Nanobody design review: an archaeal AsnC/Lrp target

The target is an archaeal transcription regulator AsnC/Lrp ligand binding domain-containing protein.

Target sequence: MEKAYMLINTRQGKMRIASSKLKEFKEVIEIHEVYGRFDIVAEVETKNNTELKAFIQNKVQIIEGIRNTEVLLVSDIEEESEEEEKK

Starting nanobody, numbered sequentially along the chain: QVQLVESGGALVQPGGSLRLSCAASGFTVSDYSIRWYRQAPGKEREWVAYIAPRSGSTSYEDSVKGRFTISRDDARNTVYLQMNSLKPEDTAVYYCAKLGSGPIGQSSRSWGQGTQVTVSS

The predicted pose of the binder on its target:
Amino acid sequence: MEKAYMLINTRQGKMRIASSKLKEFKEVIEIHEVYGRFDIVAEVETKNNTELKAFIQNKVQIIEGIRNTEVLLVSDIEEESEEEEKK
Amino acid sequence: QVQLVESGGALVQPGGSLRLSCAASGFTVSDYSIRWYRQAPGKEREWVAYIAPRSGSTSYEDSVKGRFTISRDDARNTVYLQMNSLKPEDTAVYYCAKLGSGPIGQSSRSWGQGTQVTVSS
């Protein structure tokens, strides 16, 4: 599984519409409307990095109402954390 | 209090069928996406099936498409996974999970305890 966080700004008046569309995607496992430099923070999960890039480029970036999306990839140094989950 | 309880796991023979239940309390299942995951011993957790909020649109992992069906009973606040044509590789603990949403730092995402499915001769 590949995990990332999306930091999203929306056009004025479009936050709820964008949030609603994002909630329909199976790749979005957590989503919050927020205050500050960004309007939406979403956690996404896919099988692999190829599917992650395709999801962002083909489904997220085409949503009307999104101004920009910044992506934070989760580091592979997390092997210890994933091993903890299995125990 | 948000809670999900899986049930219906059993030992079945290859080719058999089984229906898993995911009973929800503390929230309305039609308001959130619900998904099934599974984890076999020594393997990473993998996504199996998904049902969208309200519309109930579904999607499936390729290896289970055509064999598994996710559904939702709004009156019982329960999500089901109907598993047909079971194979030994379907052996795993099955979990249901709710989309996390709400104020940042106060996630309402929830996992059930899991239910064991074993497909063996």

All structures and binding effects described here are computed, and none has been measured.

Round 1 makes two mutations in the binder's CDR3, S101→I and I104→S, and with them the binder likely ranks below the starting design. Beforehand, S101 grazes target K23, I31 and H32, while I104 rests against target H32 and V34. The mutant cannot be placed reliably on the target, and neither mutation can be blamed alone. The starting design remains the template, the best design so far and the base for the next round.

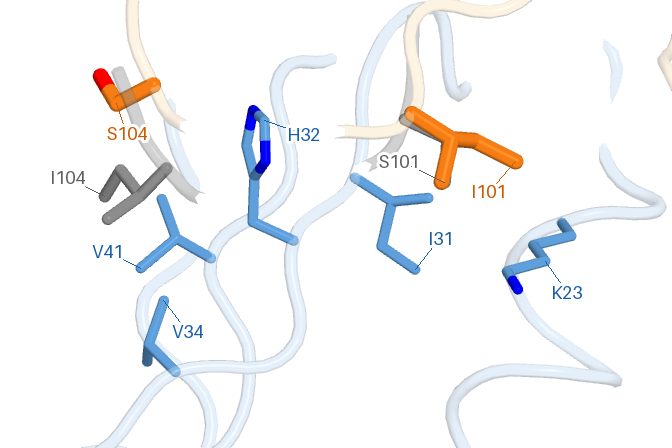
S101→I and I104→S near target K23, I31, H32 and V34, with old side chains in gray, new ones in orange and target residues in blue. Each close-up shows one of several predicted models, with close polar atoms joined by dashes; the discussion ignores those that don't recur across predictions.

Round 2 pairs L99→W with S101→H in CDR3, and the predicted strength of binding shrinks. In the template, L99 nestles among target K23, V28, I29, E30 and I31. The variant has no dependable bound structure. A bulky indole may not fit where leucine does, although the histidine could also contribute.

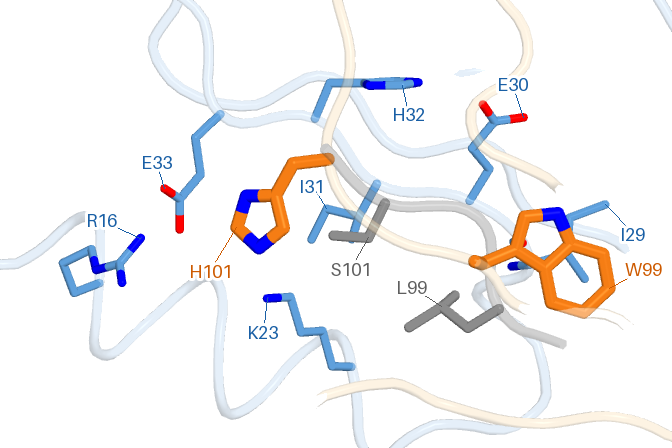
L99→W and S101→H, with target K23 and the stretch from I29 to E33.

Round 3 tries I104→L alone, and this form is predicted to perform on a par with the template. Leucine keeps the contacts with target H32 and V34, as might be expected of a hydrophobic side chain of the same size. Binder R35 also gains a hydrogen bond to the backbone of target K26, without evident benefit. The mutation is not kept.

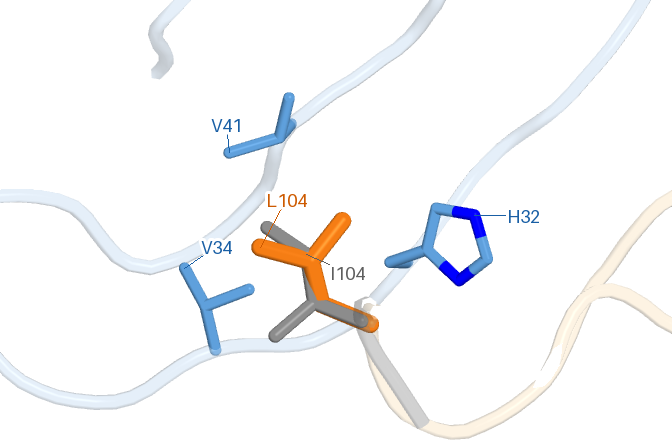
I104→L beside target H32, V34 and V41.

Round 4 tests R109→V in CDR3, and the modelled mutant looks like a step backward. R109 lies against target I29, whereas the valine variant finds no convincing placement. Valine would ordinarily suit an isoleucine neighbour, so the loss suggests that arginine's reach or charge matters.

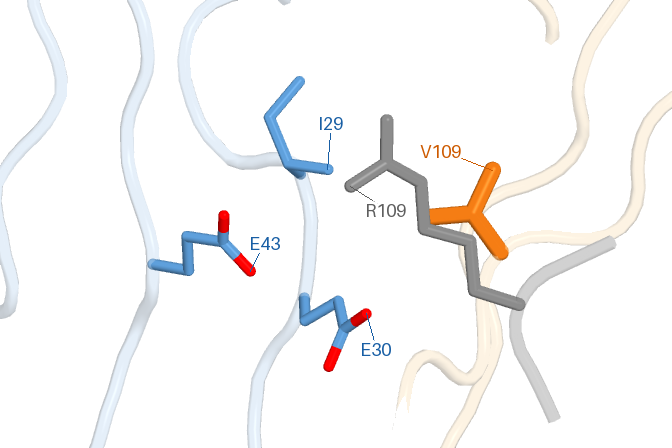
R109→V with target I29, E30 and E43.

In round 5, with S59→K in CDR2 and L99→V in CDR3, the binder likely ranks below the template. S59 only brushes target K26, while L99 has broad contact with target K23 and V28 through I31. The new contacts are uncertain. Valine may be too short to fill the leucine's place, but its effect cannot be separated from that of a new positive charge near target K26.

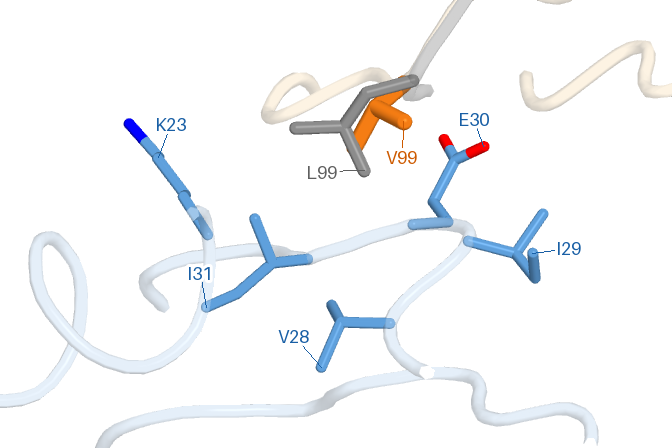
L99→V among target K23, V28, I29, E30 and I31.

Round 6 combines R54→G in CDR2 with I104→F, and the computed strength of binding persists. Position 54 has no lasting contact with the target as either residue. F104 gives up the isoleucine's contacts with target H32 and V34, which suggests that they are dispensable, unless the glycine compensates. The template is unchanged.

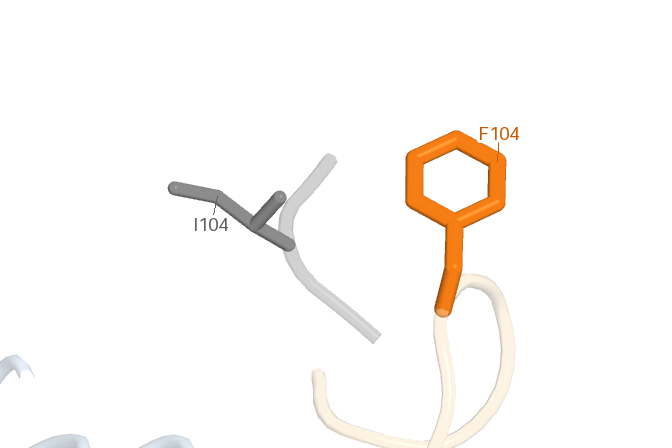
I104→F, with the old binder laid onto the new pose and no target residue close enough to draw.

Round 7 introduces R35→W in CDR1, and this form is predicted to perform far better than the template. R35 hydrogen-bonds to the backbone of target V28 and touches target I29. W35 bonds to the backbone of target K26 instead and lies against K26, V28 and I29, while binder S33 gains a hydrogen bond to the backbone of target K23. The indole probably suits this site because it offers a hydrogen-bond donor together with a broad nonpolar face. Removing a positive charge near the target lysine may help too. This mutant becomes the template.

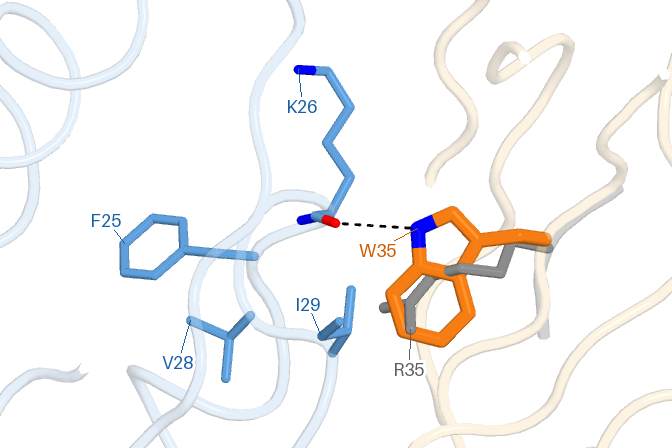
R35→W with target F25, K26, V28 and I29.

Round 8 makes L99→W and S101→Y, and the modelled mutant looks like a large step backward. In the new template, L99 retains its broad contacts and S101 hydrogen-bonds to the backbone of target I31. No trustworthy complex emerges with the two aromatics. As in round 2, crowding at the target strand is plausible, but the tryptophan again comes with a second mutation.

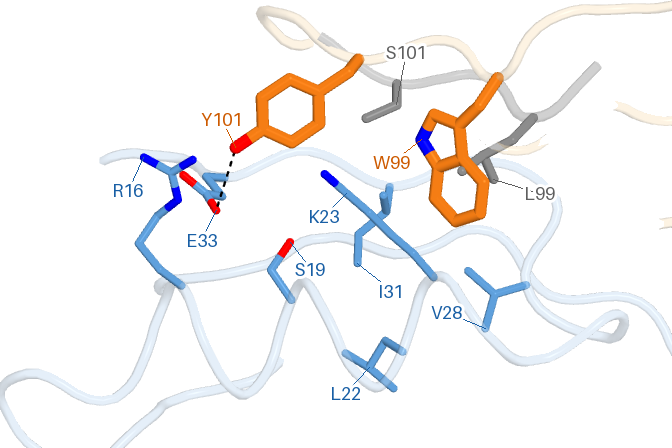
L99→W and S101→Y near target R16, S19, L22, K23, V28 and I31.

In round 9, with I104→E, the binder likely ranks far below the template. I104 touches target H32, whereas E104 has no steady partner. CDR2 contacts also shift: Y50 and S55 gain hydrogen bonds to target K23 and E24 respectively, and P53 leaves E24. Since round 6 loses contact at position 104 with no clear cost, the charge is the likelier problem, perhaps through repulsion from this acidic target.

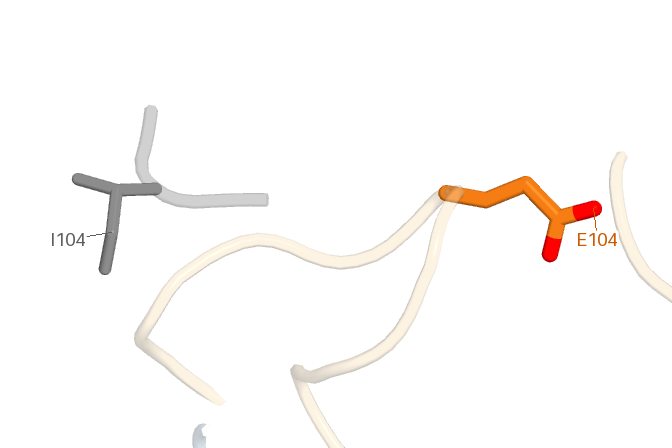
I104→E, with the old binder overlaid on the new pose and no target residue within drawing range.

Round 10 places A52→H in CDR2, and the expected strength of binding shrinks sharply. A52 sits just within reach of target E24, and the histidine variant has no reliable binding geometry. The loop may pass too close to the target helix to leave room for a ring.

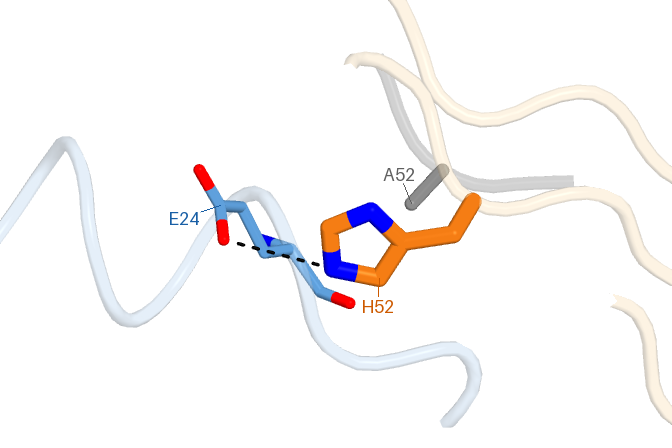
A52→H next to target E24.

Round 11 makes Y50→L and P53→K in CDR2, a form predicted to perform far worse than the template. Y50 hydrogen-bonds to the backbone of target E24 and leans on target F25 and K26, while P53 contacts E24. The mutant's placement is unresolved. Leucine lacks tyrosine's hydroxyl and ring, and lysine removes proline's restraint on the loop, so either could account for the loss.

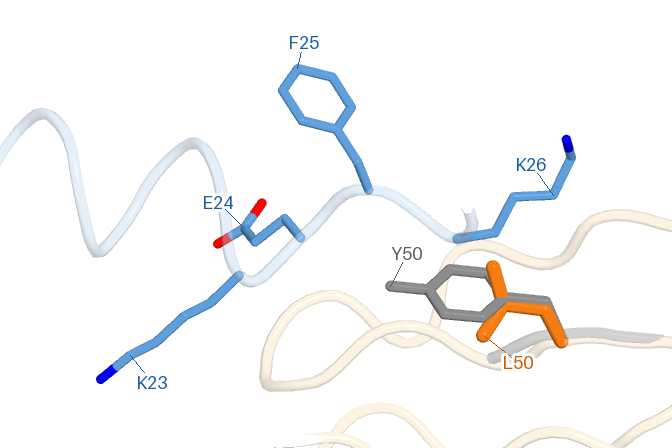
Y50→L, with the variant laid onto the earlier design's pose beside target K23, E24, F25 and K26.

Round 12 combines G102→Y and R109→K in CDR3, and in prediction the mutant looks like a major step backward. The template's G102 backbone hydrogen-bonds to target H32, and R109 both touches target I29 and forms a salt bridge with target E45. No contacts can be assigned with confidence afterward. Lysine preserves the charge, but this pairing cannot show whether it is an adequate substitute for arginine.

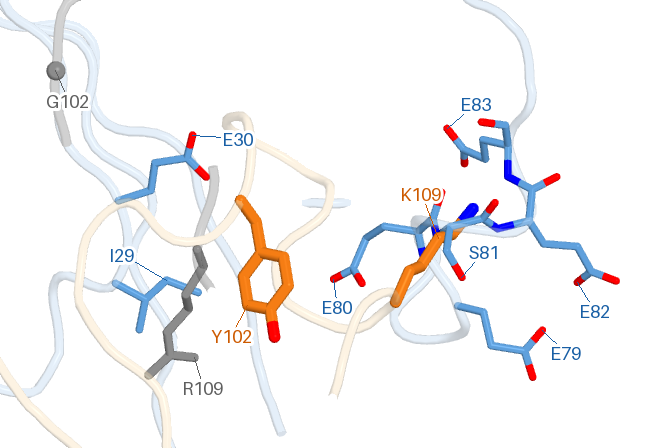
G102→Y and R109→K, laid onto the earlier design's pose, with target I29, E30 and E79 through E83.

In round 13, with G102→K alone, the binder likely ranks far below the template. The backbone hydrogen bond to target H32 gives way to glancing contact with target E30 and H32, and binder E61 loses its salt bridge with target K47. New CDR2 contacts with target K23 and E24 do not compensate. Together with round 12, this suggests that the loop needs glycine's small size or backbone freedom.

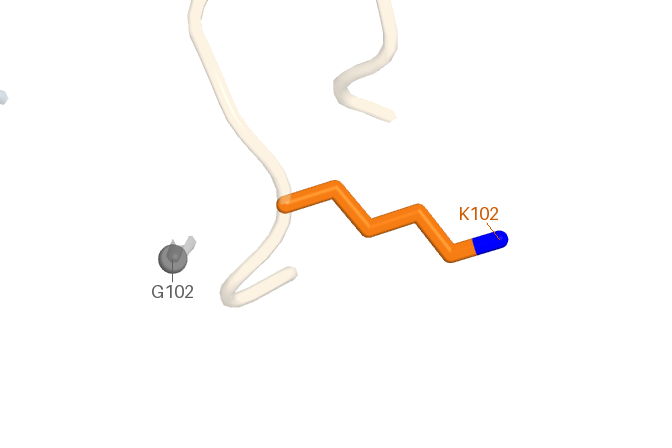
G102→K, with the old binder superimposed on the new pose and no target residue near enough to show.

Round 14 tries S59→T, and the predicted strength of binding persists. Threonine, with its extra methyl group, turns a marginal contact with target K26 into proper packing, while the salt bridge from binder E61 to target K47 disappears. The two effects may cancel, or both may be minor. The template keeps S59.

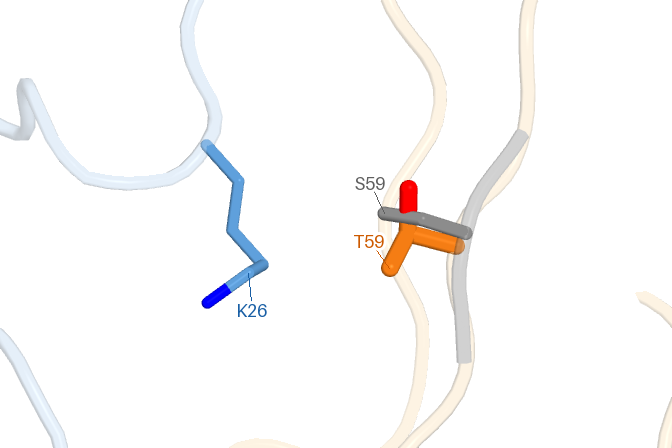
S59→T beside target K26.

Round 15 brings together S33→G in CDR1 and S55→T in CDR2, and this form is predicted to perform far better than the template. G33 gives up the serine's hydrogen bond to the backbone of target K23. T55 bonds to target E24, where S55 has no steady contact. Around them, Y50 moves its hydrogen bond from the backbone of target E24 to that of K23, P53 likewise shifts from E24 to K23, and A52 settles against E24. Binder L99 loses contact with target E30. Removing the serine may let CDR2 seat better on the helix, but neither mutation is tested alone. Both are carried into the new template.

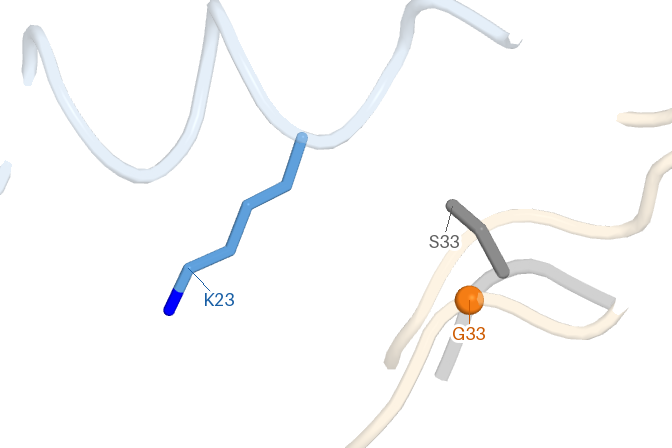
S33→G near target K23.

Round 16 pairs the reversion W35→R with S57→Y in CDR2, and the modelled mutant looks like a big step backward. R35 hydrogen-bonds to the backbone of target K26 and V28 but keeps only I29 of the tryptophan's packing partners. Y57 loses the serine's hydrogen bond to target E24, and the bonds from T55 to E24 and from S101 to target I31 go as well. New salt bridges from R109 to target E30 and E43 do not rescue it. The result agrees with round 7, though the tyrosine may share the blame.

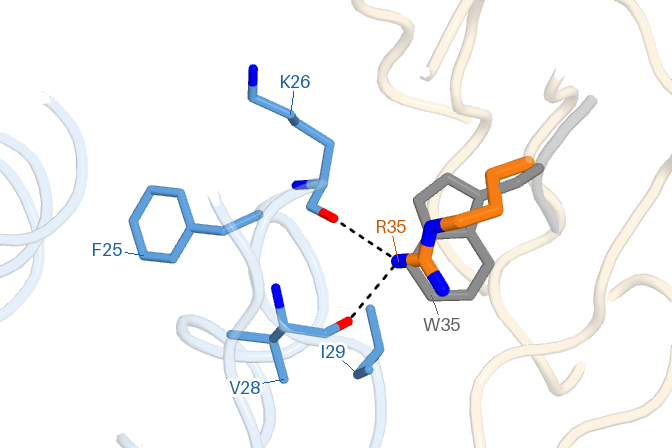
W35→R with target F25, K26, V28 and I29.

In round 17, with A52→G and P53→A, the binder likely ranks far below the template. A52 and P53 rest on target E24 and K23 respectively, and neither smaller replacement holds a contact. S57 also loses its bond to target E24. CDR3 regains contacts from L99 to target E30 and from G102 to target H32, but lost packing and a looser CDR2 probably outweigh them.

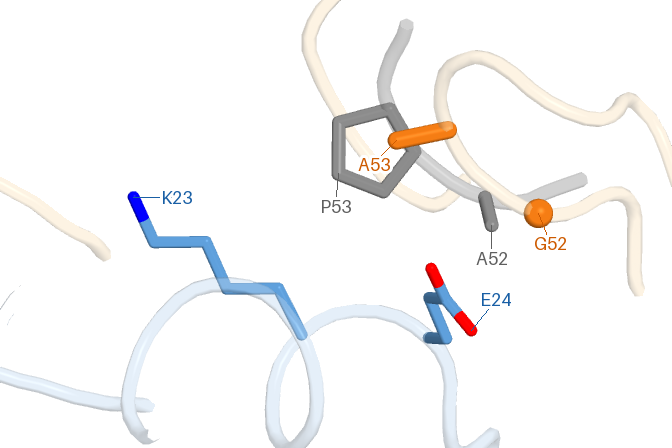
A52→G and P53→A beside target K23 and E24.

Round 18 tests R109→L, and the computed strength of binding shrinks greatly. R109 lies against target I29, and the leucine variant has no credible docked arrangement. As in round 4, a hydrophobic side chain does not stand in for arginine. Attraction to nearby target glutamates may matter, but R109 has no steady salt bridge in this template, so the contacts do not fully explain the loss.

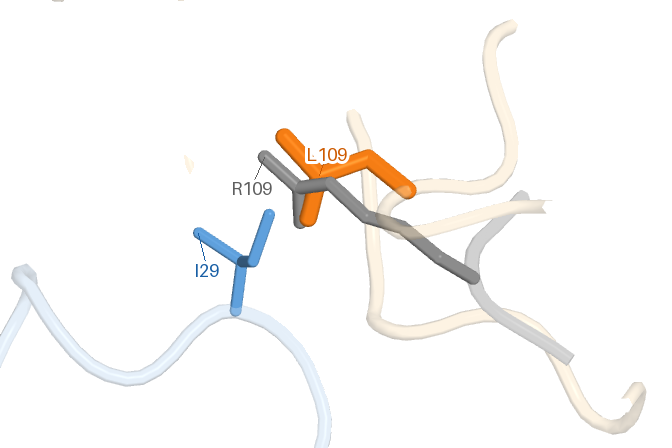
R109→L, with the variant laid onto the earlier design's pose next to target I29.

The best design overall is the round 15 template, which carries S33→G, R35→W and S55→T. It is predicted to bind far better than the starting design, and its interface is modelled with confidence.

Final sequence: QVQLVESGGALVQPGGSLRLSCAASGFTVSDYGIWWYRQAPGKEREWVAYIAPRTGSTSYEDSVKGRFTISRDDARNTVYLQMNSLKPEDTAVYYCAKLGSGPIGQSSRSWGQGTQVTVSS

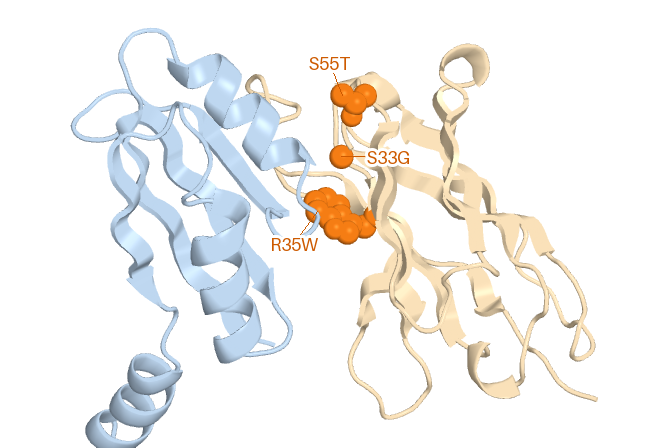
The whole final complex, with the target in pale blue, the binder in pale orange and the side chains that differ from the start as orange spheres.

The predictions favor a binder that covers the target from K23 to I31, combining hydrogen bonds to its backbone with close nonpolar packing. The clearest single preference is for tryptophan over arginine at binder position 35, facing target K26, V28 and I29. Framework W47 also lies against target K26, and Y50 supplies a ring for target F25 and K26 along with a bond to the K23 backbone. At target K23 and E24, the predictions favor compact CDR2 residues: A52 and P53 for packing, and the small hydroxyl side chains of T55 and S57 for bonding to E24. The support for T55 and G33 applies to them as a pair.

In CDR3, the favored arrangement has a medium-sized hydrophobic L99, the backbone of G100 paired with target I29 and I31, and a small S101 bonding to the I31 backbone, with glycine kept at 102 and arginine at 109. Position 104 appears to tolerate other hydrophobic residues, and position 59 accepts threonine. The predictions argue against glutamate at 104, aliphatic replacements at 109 and large side chains at 52 or 102. On the less direct evidence of paired mutations, they also discourage enlarging 99 and 101, trimming 52 and 53, or replacing Y50.